Designing a minibinder against an Azospirillum PAS domain-containing protein

Target sequence: MLGLLHRSGRQGAAARPVAPVEVHRQPDGFALEWQQHVKALRRAHAEFGPGFVADLKAAGLLDRCLVMTSERVDGPLVFRFVGHPTIGVFGREWARRQIGKPLEADPFWECTAPMAAVYEEATNADPVFNRCLLAGLLPSPVPFCHMVVGWRDPLGRRAVVSAIDA

Starting binder sequence: SRRRRRVERAIAAIRRAFDRALESGSSGISLDVYEFRNADGDLFLLAMLSYSGSATREEIRRAQAAFDRFAERVLRRV

The site on the target comprised a strand from Phe129 to Ala135, the loop following it, helical residues between Glu110 and Met115, and loop residues near the N-terminus. The binder had 78 residues, with two helices and two strands. All structures and effects on binding were computed, and none was measured. Each round made replacements in the best binder so far, called the reference.

Round 1. Binder Tyr34 to His, Leu45 to Val and Gln64 to Asn together gave higher predicted affinity and were kept. The starting design had no reliable placement on the target. Now His34, in the first strand, rested against target Pro114, and Asn64, in the second helix, hydrogen-bonded to target Arg131. Val45, in the second strand, paired its backbone with target Ala135. Valine favors strands, which may have helped, but no replacement was tested alone.

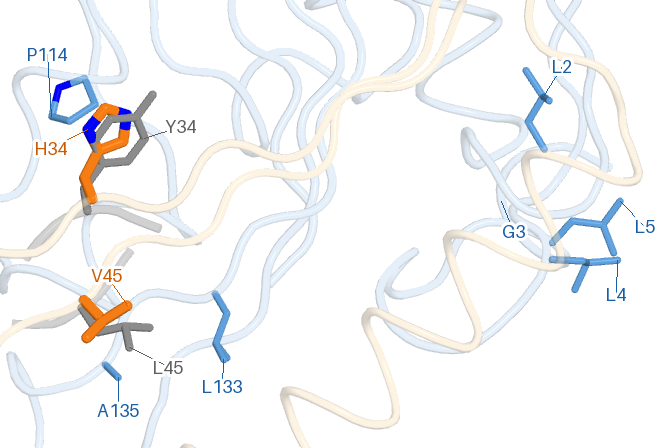
Tyr34 to His and Leu45 to Val near target Pro114, Leu133 and Ala135, with old side chains gray, new ones orange and target residues blue. Only one of the repeated predictions is pictured each time, with dashes for its possible hydrogen bonds; only those that persist from model to model count as bonds in the text.

Round 2. With His34 to Tyr, Phe44 to Ala, Ser52 to Glu and Leu75 to Tyr, the design came out ahead in the prediction and became the reference. In the second strand, Ala44 kept target Gly136 but gave up Leu137, while Glu52 gained a salt bridge to target Arg10. Tyr34 and helical Tyr75 retained target Pro114 and Pro141, respectively. The binder shifted, and its Asn38 hydrogen-bonded to the backbone of target Gly136. Possibly the smaller residue at 44 made room for this.

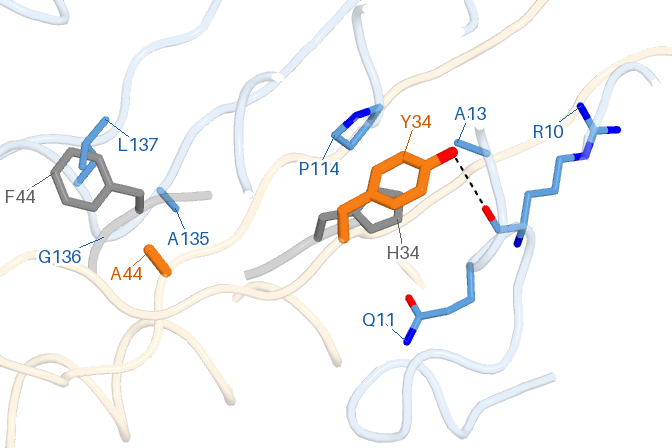
Phe44 to Ala and His34 to Tyr near target Pro114, Gly136 and Leu137, with the old binder laid onto the new pose.

Round 3. Arg15 to Ile, Asp19 to Ile, Ala47 to Trp and Glu52 to Arg lowered predicted affinity and were discarded. The first-helix positions, 15 and 19, had no lasting target contact in either form. Trp47 kept its backbone bond to target Leu133 and added packing against Leu133 and Ala135. Arg52 formed a salt bridge to target Glu22, replacing the one to Arg10. However, binder Leu49 lost its backbone hydrogen bond to target Asn130, so the added bulk may have disturbed the strand pairing.

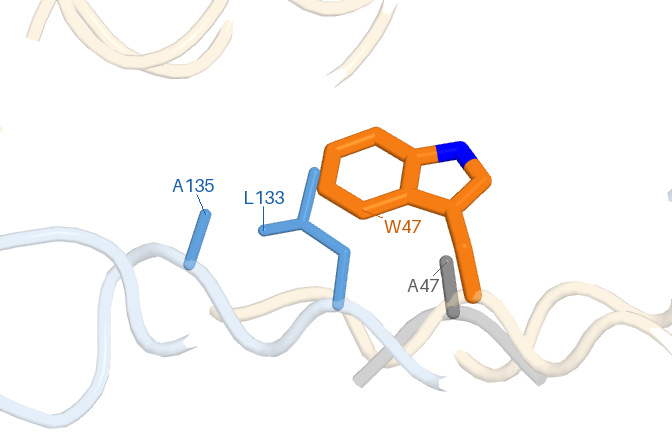
Ala47 to Trp beside target Leu133 and Ala135.

Round 4. Glu35 to Asp, Val45 to Leu and Leu49 to Tyr produced a poorer predicted binder, leaving the reference unchanged. Position 35 still lacked a steady partner, and Leu45 still paired with target Ala135. Tyr49 stayed against target Arg131, but both it and binder Ser50 lacked the earlier hydrogen bonds to target Asn130. This suggested that the end of the strand pairing had loosened.

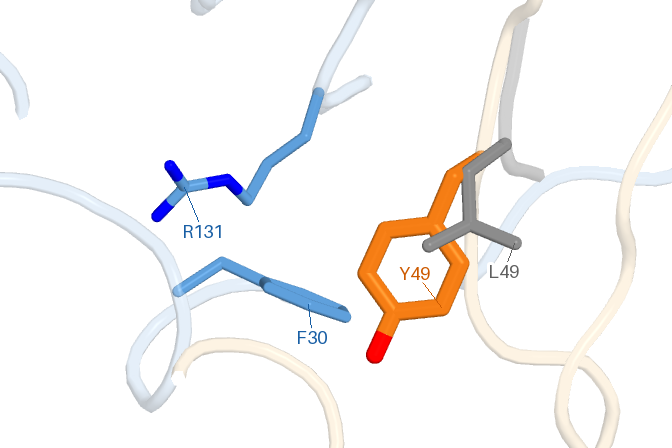
Leu49 to Tyr with target Phe30 and Arg131.

Round 5. On its own, Phe67 to Gln was predicted to be harmful and was rejected. From the second helix, the phenyl ring had covered target Arg131, Cys132 and Leu133. Glutamine hydrogen-bonded to Arg131 and still met Leu133, but left Cys132. The polar bond apparently could not make up for the broad nonpolar face.

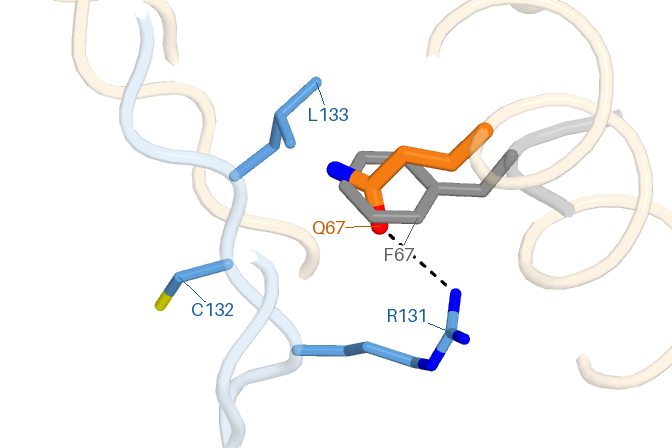
Phe67 to Gln beside target Arg131, Cys132 and Leu133.

Round 6. Predicted affinity was lower after Phe36 to Gln, Glu52 to Asp and Tyr75 to Phe, and the reference stood. In the first strand, Gln36 kept target Glu110 and Cys111 but lost the hydrophobic contact with Leu134. The shorter Asp52 made no salt bridge to target Arg10. Phe75 added target Pro143 to Pro141, while binder Leu49 again lost its bond to target Asn130. Any of these losses could have contributed.

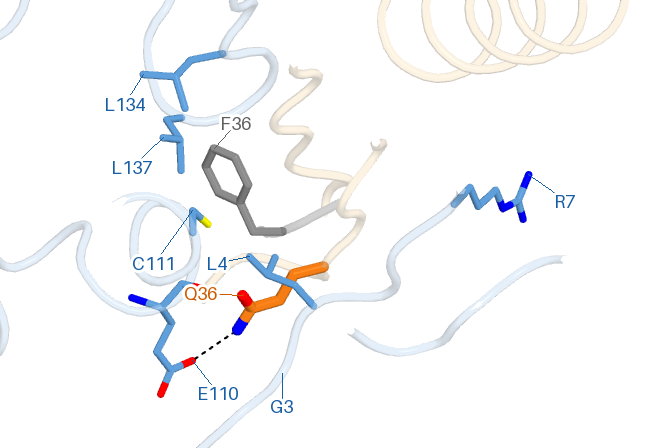
Phe36 to Gln near target Glu110, Cys111 and Leu134.

Round 7. The combination of Arg15 to Leu, Asn38 to Tyr, Tyr51 to Val and Gly53 to Tyr fell behind in the prediction and was dropped. Tyr38, in the first strand, lacked asparagine's hydrogen bond to target Gly136. Val51, in the second, met target Phe30 instead of Phe129 and Arg131. Tyr53 only grazed target His24 from its loop, and Leu15 found no steady partner. The new rings thus seemed to offer little in return for the contacts lost.

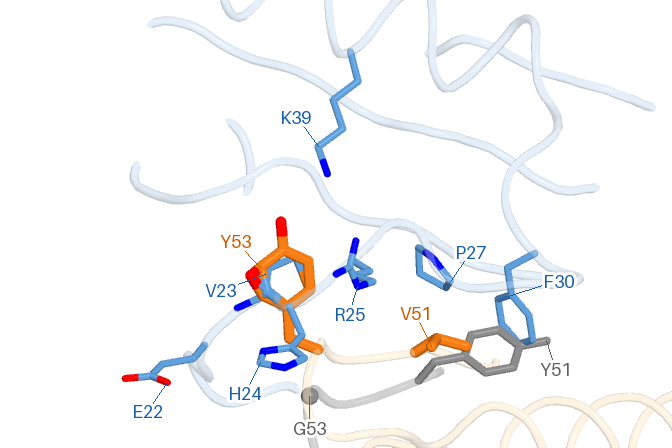
Tyr51 to Val and Gly53 to Tyr near target His24, Pro27 and Phe30.

Round 8. A lone replacement, Glu35 to Ile, gave much higher predicted affinity and was carried forward. Glutamate had made no stable target contact, and isoleucine merely brushed target Met1 and Gly3. As the binder resettled, its Met48 gained target Pro114, although packing on target Phe144 and some on Leu133 disappeared. These contacts hardly explained so large a gain. Beta-branched isoleucine may instead have steadied the first strand.

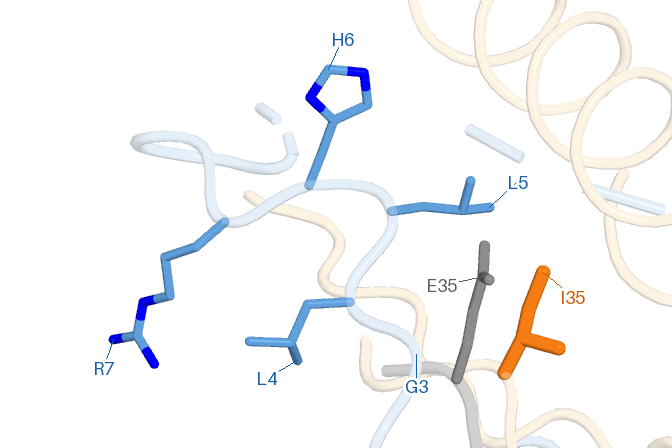
Glu35 to Ile beside target Gly3 through Arg7.

Round 9. Tyr34 to Leu, Val45 to Tyr, Ile60 to Tyr and Ala71 to Tyr made a far poorer predicted binder and were not kept. The old residues had engaged target Leu4 and Pro114, Ala135, Phe30 and Leu133, respectively. Afterward, the binder could no longer be placed with confidence. Crowding by the new tyrosines was a plausible cause, though none could be singled out.

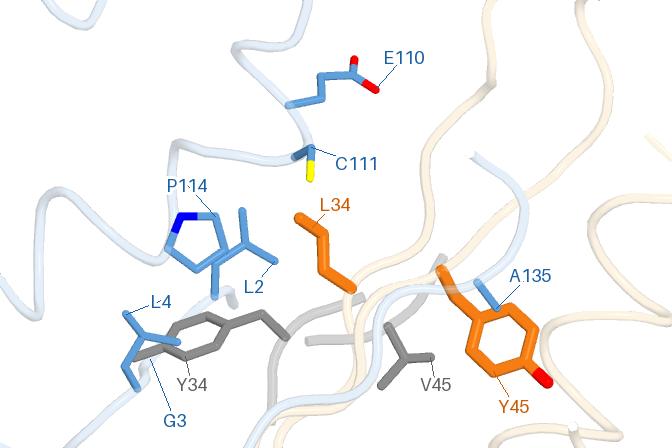
Tyr34 to Leu and Val45 to Tyr with target Leu4, Pro114 and Ala135.

Round 10. Tyr75 to Asp was predicted to be harmless but brought no clear gain, so tyrosine stayed. Aspartate kept target Pro141 and lost Leu133, while binder Val78 reached target Gly136. This end of the second helix apparently did not need an aromatic ring.

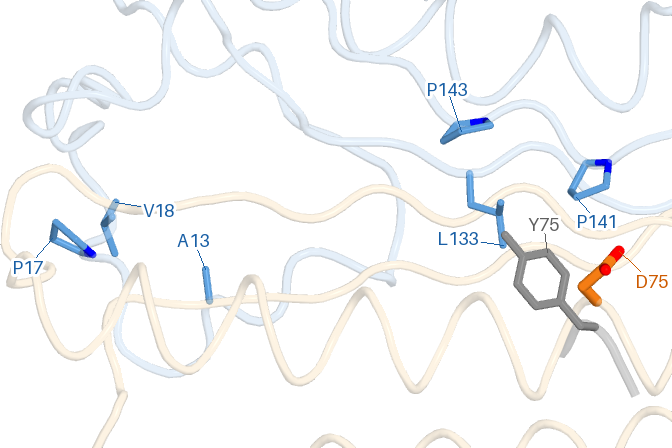
Tyr75 to Asp near target Leu133, Pro141 and Pro143.

Round 11. Arg37 to Pro was predicted to stabilize the complex and entered the reference. Arginine's backbone had hydrogen-bonded to target Glu110, whereas proline made no persistent contact. Binder Phe36 also lost target Leu134, while binder Val78 gained target Gly136. The contacts did not account for the improvement. Proline restricts the backbone and may have favored a useful shape late in the first strand.

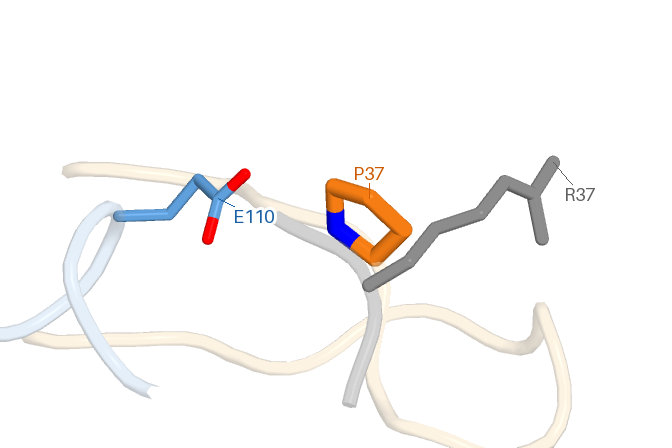
Arg37 to Pro beside target Glu110.

Round 12. Ala44 to Ile, Phe67 to Tyr and Ala71 to Trp sent the design far behind in the prediction and were rejected. Ile44 traded target Gly136 for Cys111, Tyr67 added hydrogen bonds to the backbone of target Cys132 and Leu133, and Trp71 stayed on target Leu133. Yet binder Asn38 lost its bond to target Gly136, and binder Met48 left target Pro114 and Val118. The larger side chains probably displaced the binder.

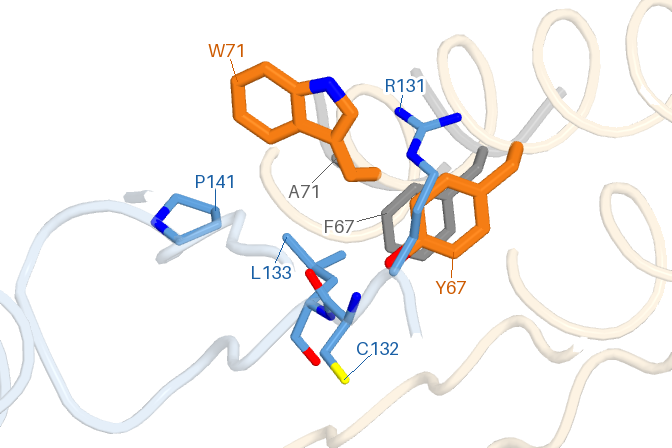
Phe67 to Tyr and Ala71 to Trp near target Arg131, Cys132 and Leu133.

Round 13. Together, Val33 to Pro, Met48 to Ile and Tyr51 to Phe were predicted to be harmful, and the reference held. Ile48, in the second strand, exchanged target Val118 for Met115, and Phe51 added target Phe30. Neither change obviously explained the decline. Position 33 had no steady target contact before or after, but proline lacks a backbone NH and may have disrupted the first strand from within.

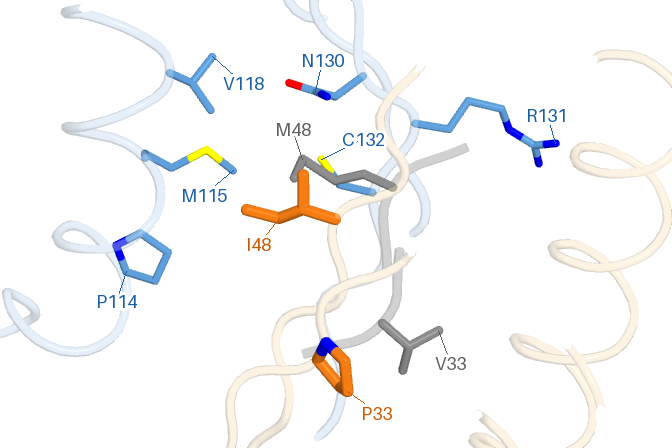
Met48 to Ile and Val33 to Pro, with target Pro114, Met115, Val118 and Cys132.

Round 14. Predicted affinity was much lower with Ala44 to Arg, Ser50 to Lys and Asp68 to Gly, so all were discarded. Arg44 added target Cys111, but binder Asn38 again lost target Gly136. Lys50 replaced serine's hydrogen bond to target Asn130 with a salt bridge to Glu121. Gly68 gave up the salt bridge to target Arg131 and may also have weakened the second helix. Their separate costs remained unknown.

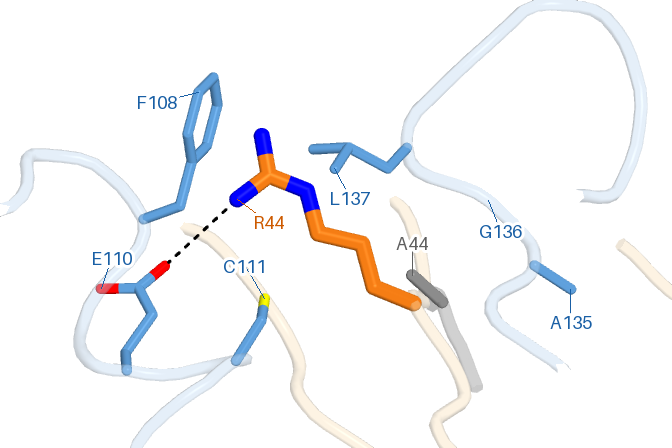
Ala44 to Arg near target Cys111, Gly136 and Leu137, with the old binder laid onto the new pose.

Round 15. Asn38 to Phe was predicted to destabilize the complex severely and was dropped. The ring lay against target Phe108 and Leu137, but could not supply asparagine's hydrogen bond to the target Gly136 backbone. Binder Ala44 and Val78 also left Gly136. Read alongside the tyrosine of round 7, this suggested that a compact polar group suited the loop better than a ring.

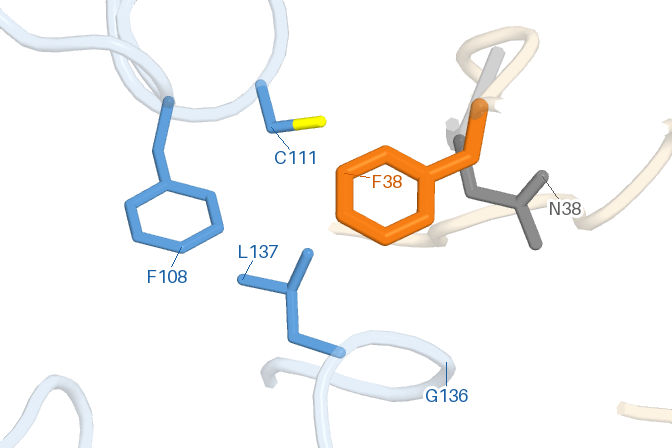
Asn38 to Phe near target Phe108, Gly136 and Leu137.

Round 16. Ser30 to His, Tyr34 to His and Met48 to Ile yielded a better predicted binder and were retained. Position 30, in the first strand, had no regular partner in either form, and His34 kept target Pro114. Ile48 again exchanged target Val118 for Met115 while holding Pro114, Asn130 and Cys132. The source of the gain was unclear, since isoleucine here had also appeared in the losing set of round 13.

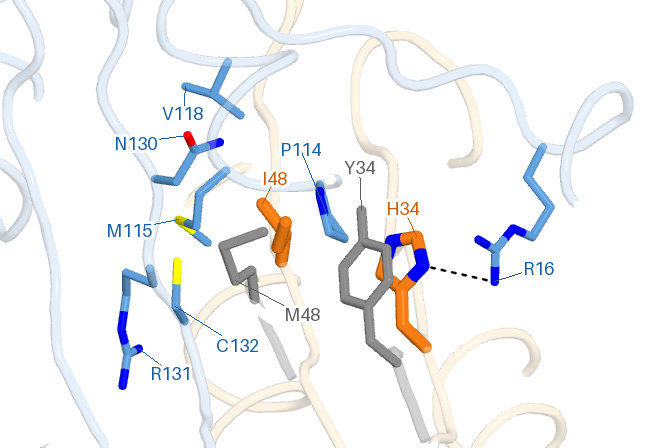
Met48 to Ile and Tyr34 to His with target Pro114, Met115, Asn130 and Cys132.

The round 16 design was the best overall, with a confidently modelled interface and far higher predicted affinity than the start.

Final binder sequence: SRRRRRVERAIAAIRRAFDRALESGSSGIHLDVHIFPNADGDLAVLAILSYEGSATREEIRRANAAFDRFAERVYRRV

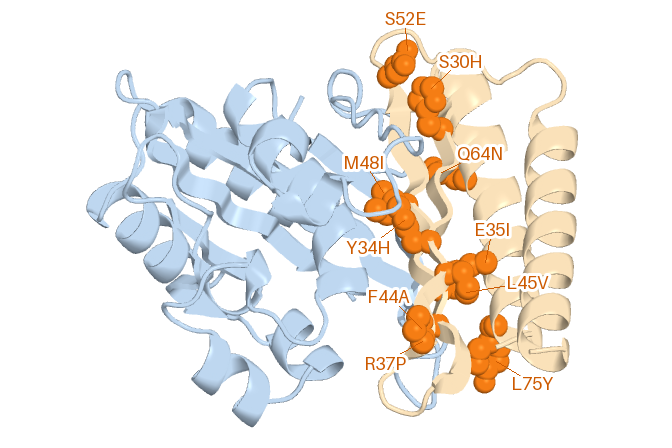
The whole final complex, with the target pale blue, the binder pale orange and side chains that differ from the start shown as orange spheres.

The predictions favored a binder whose second strand paired with the target's strand, with the backbones of binder Val45, Ala47 and Leu49 meeting target Ala135, Leu133 and Arg131. Binder Leu49 and the small, polar Ser50 also hydrogen-bonded to target Asn130. Nonpolar side chains at binder 36, 46 and 48 covered the target helix from Glu110 to Met115, while either histidine or tyrosine at 34 served against target Pro114. Binder Tyr51 and Ile60 lay against target Phe30.

Single replacements gave the firmest predicted preferences: a compact hydrogen-bonding asparagine at binder 38 for the target Gly136 backbone, and a nonpolar ring at 67 over target Arg131 and Cys132. Binder Asn64 and acidic Asp68 also engaged that arginine, though neither was tested alone. Ile35 and Pro37 were predicted to help with little direct contact, perhaps through backbone shape, and position 75 tolerated a charge.

The predictions argued against a ring at binder 38 or glutamine at 67. Less certainly, because they came with other replacements, they disfavored bulky residues at 44, 47 and 71 and proline at 33. New packing or salt bridges were generally not predicted to pay when they cost the hydrogen bonds to target Asn130 or Gly136.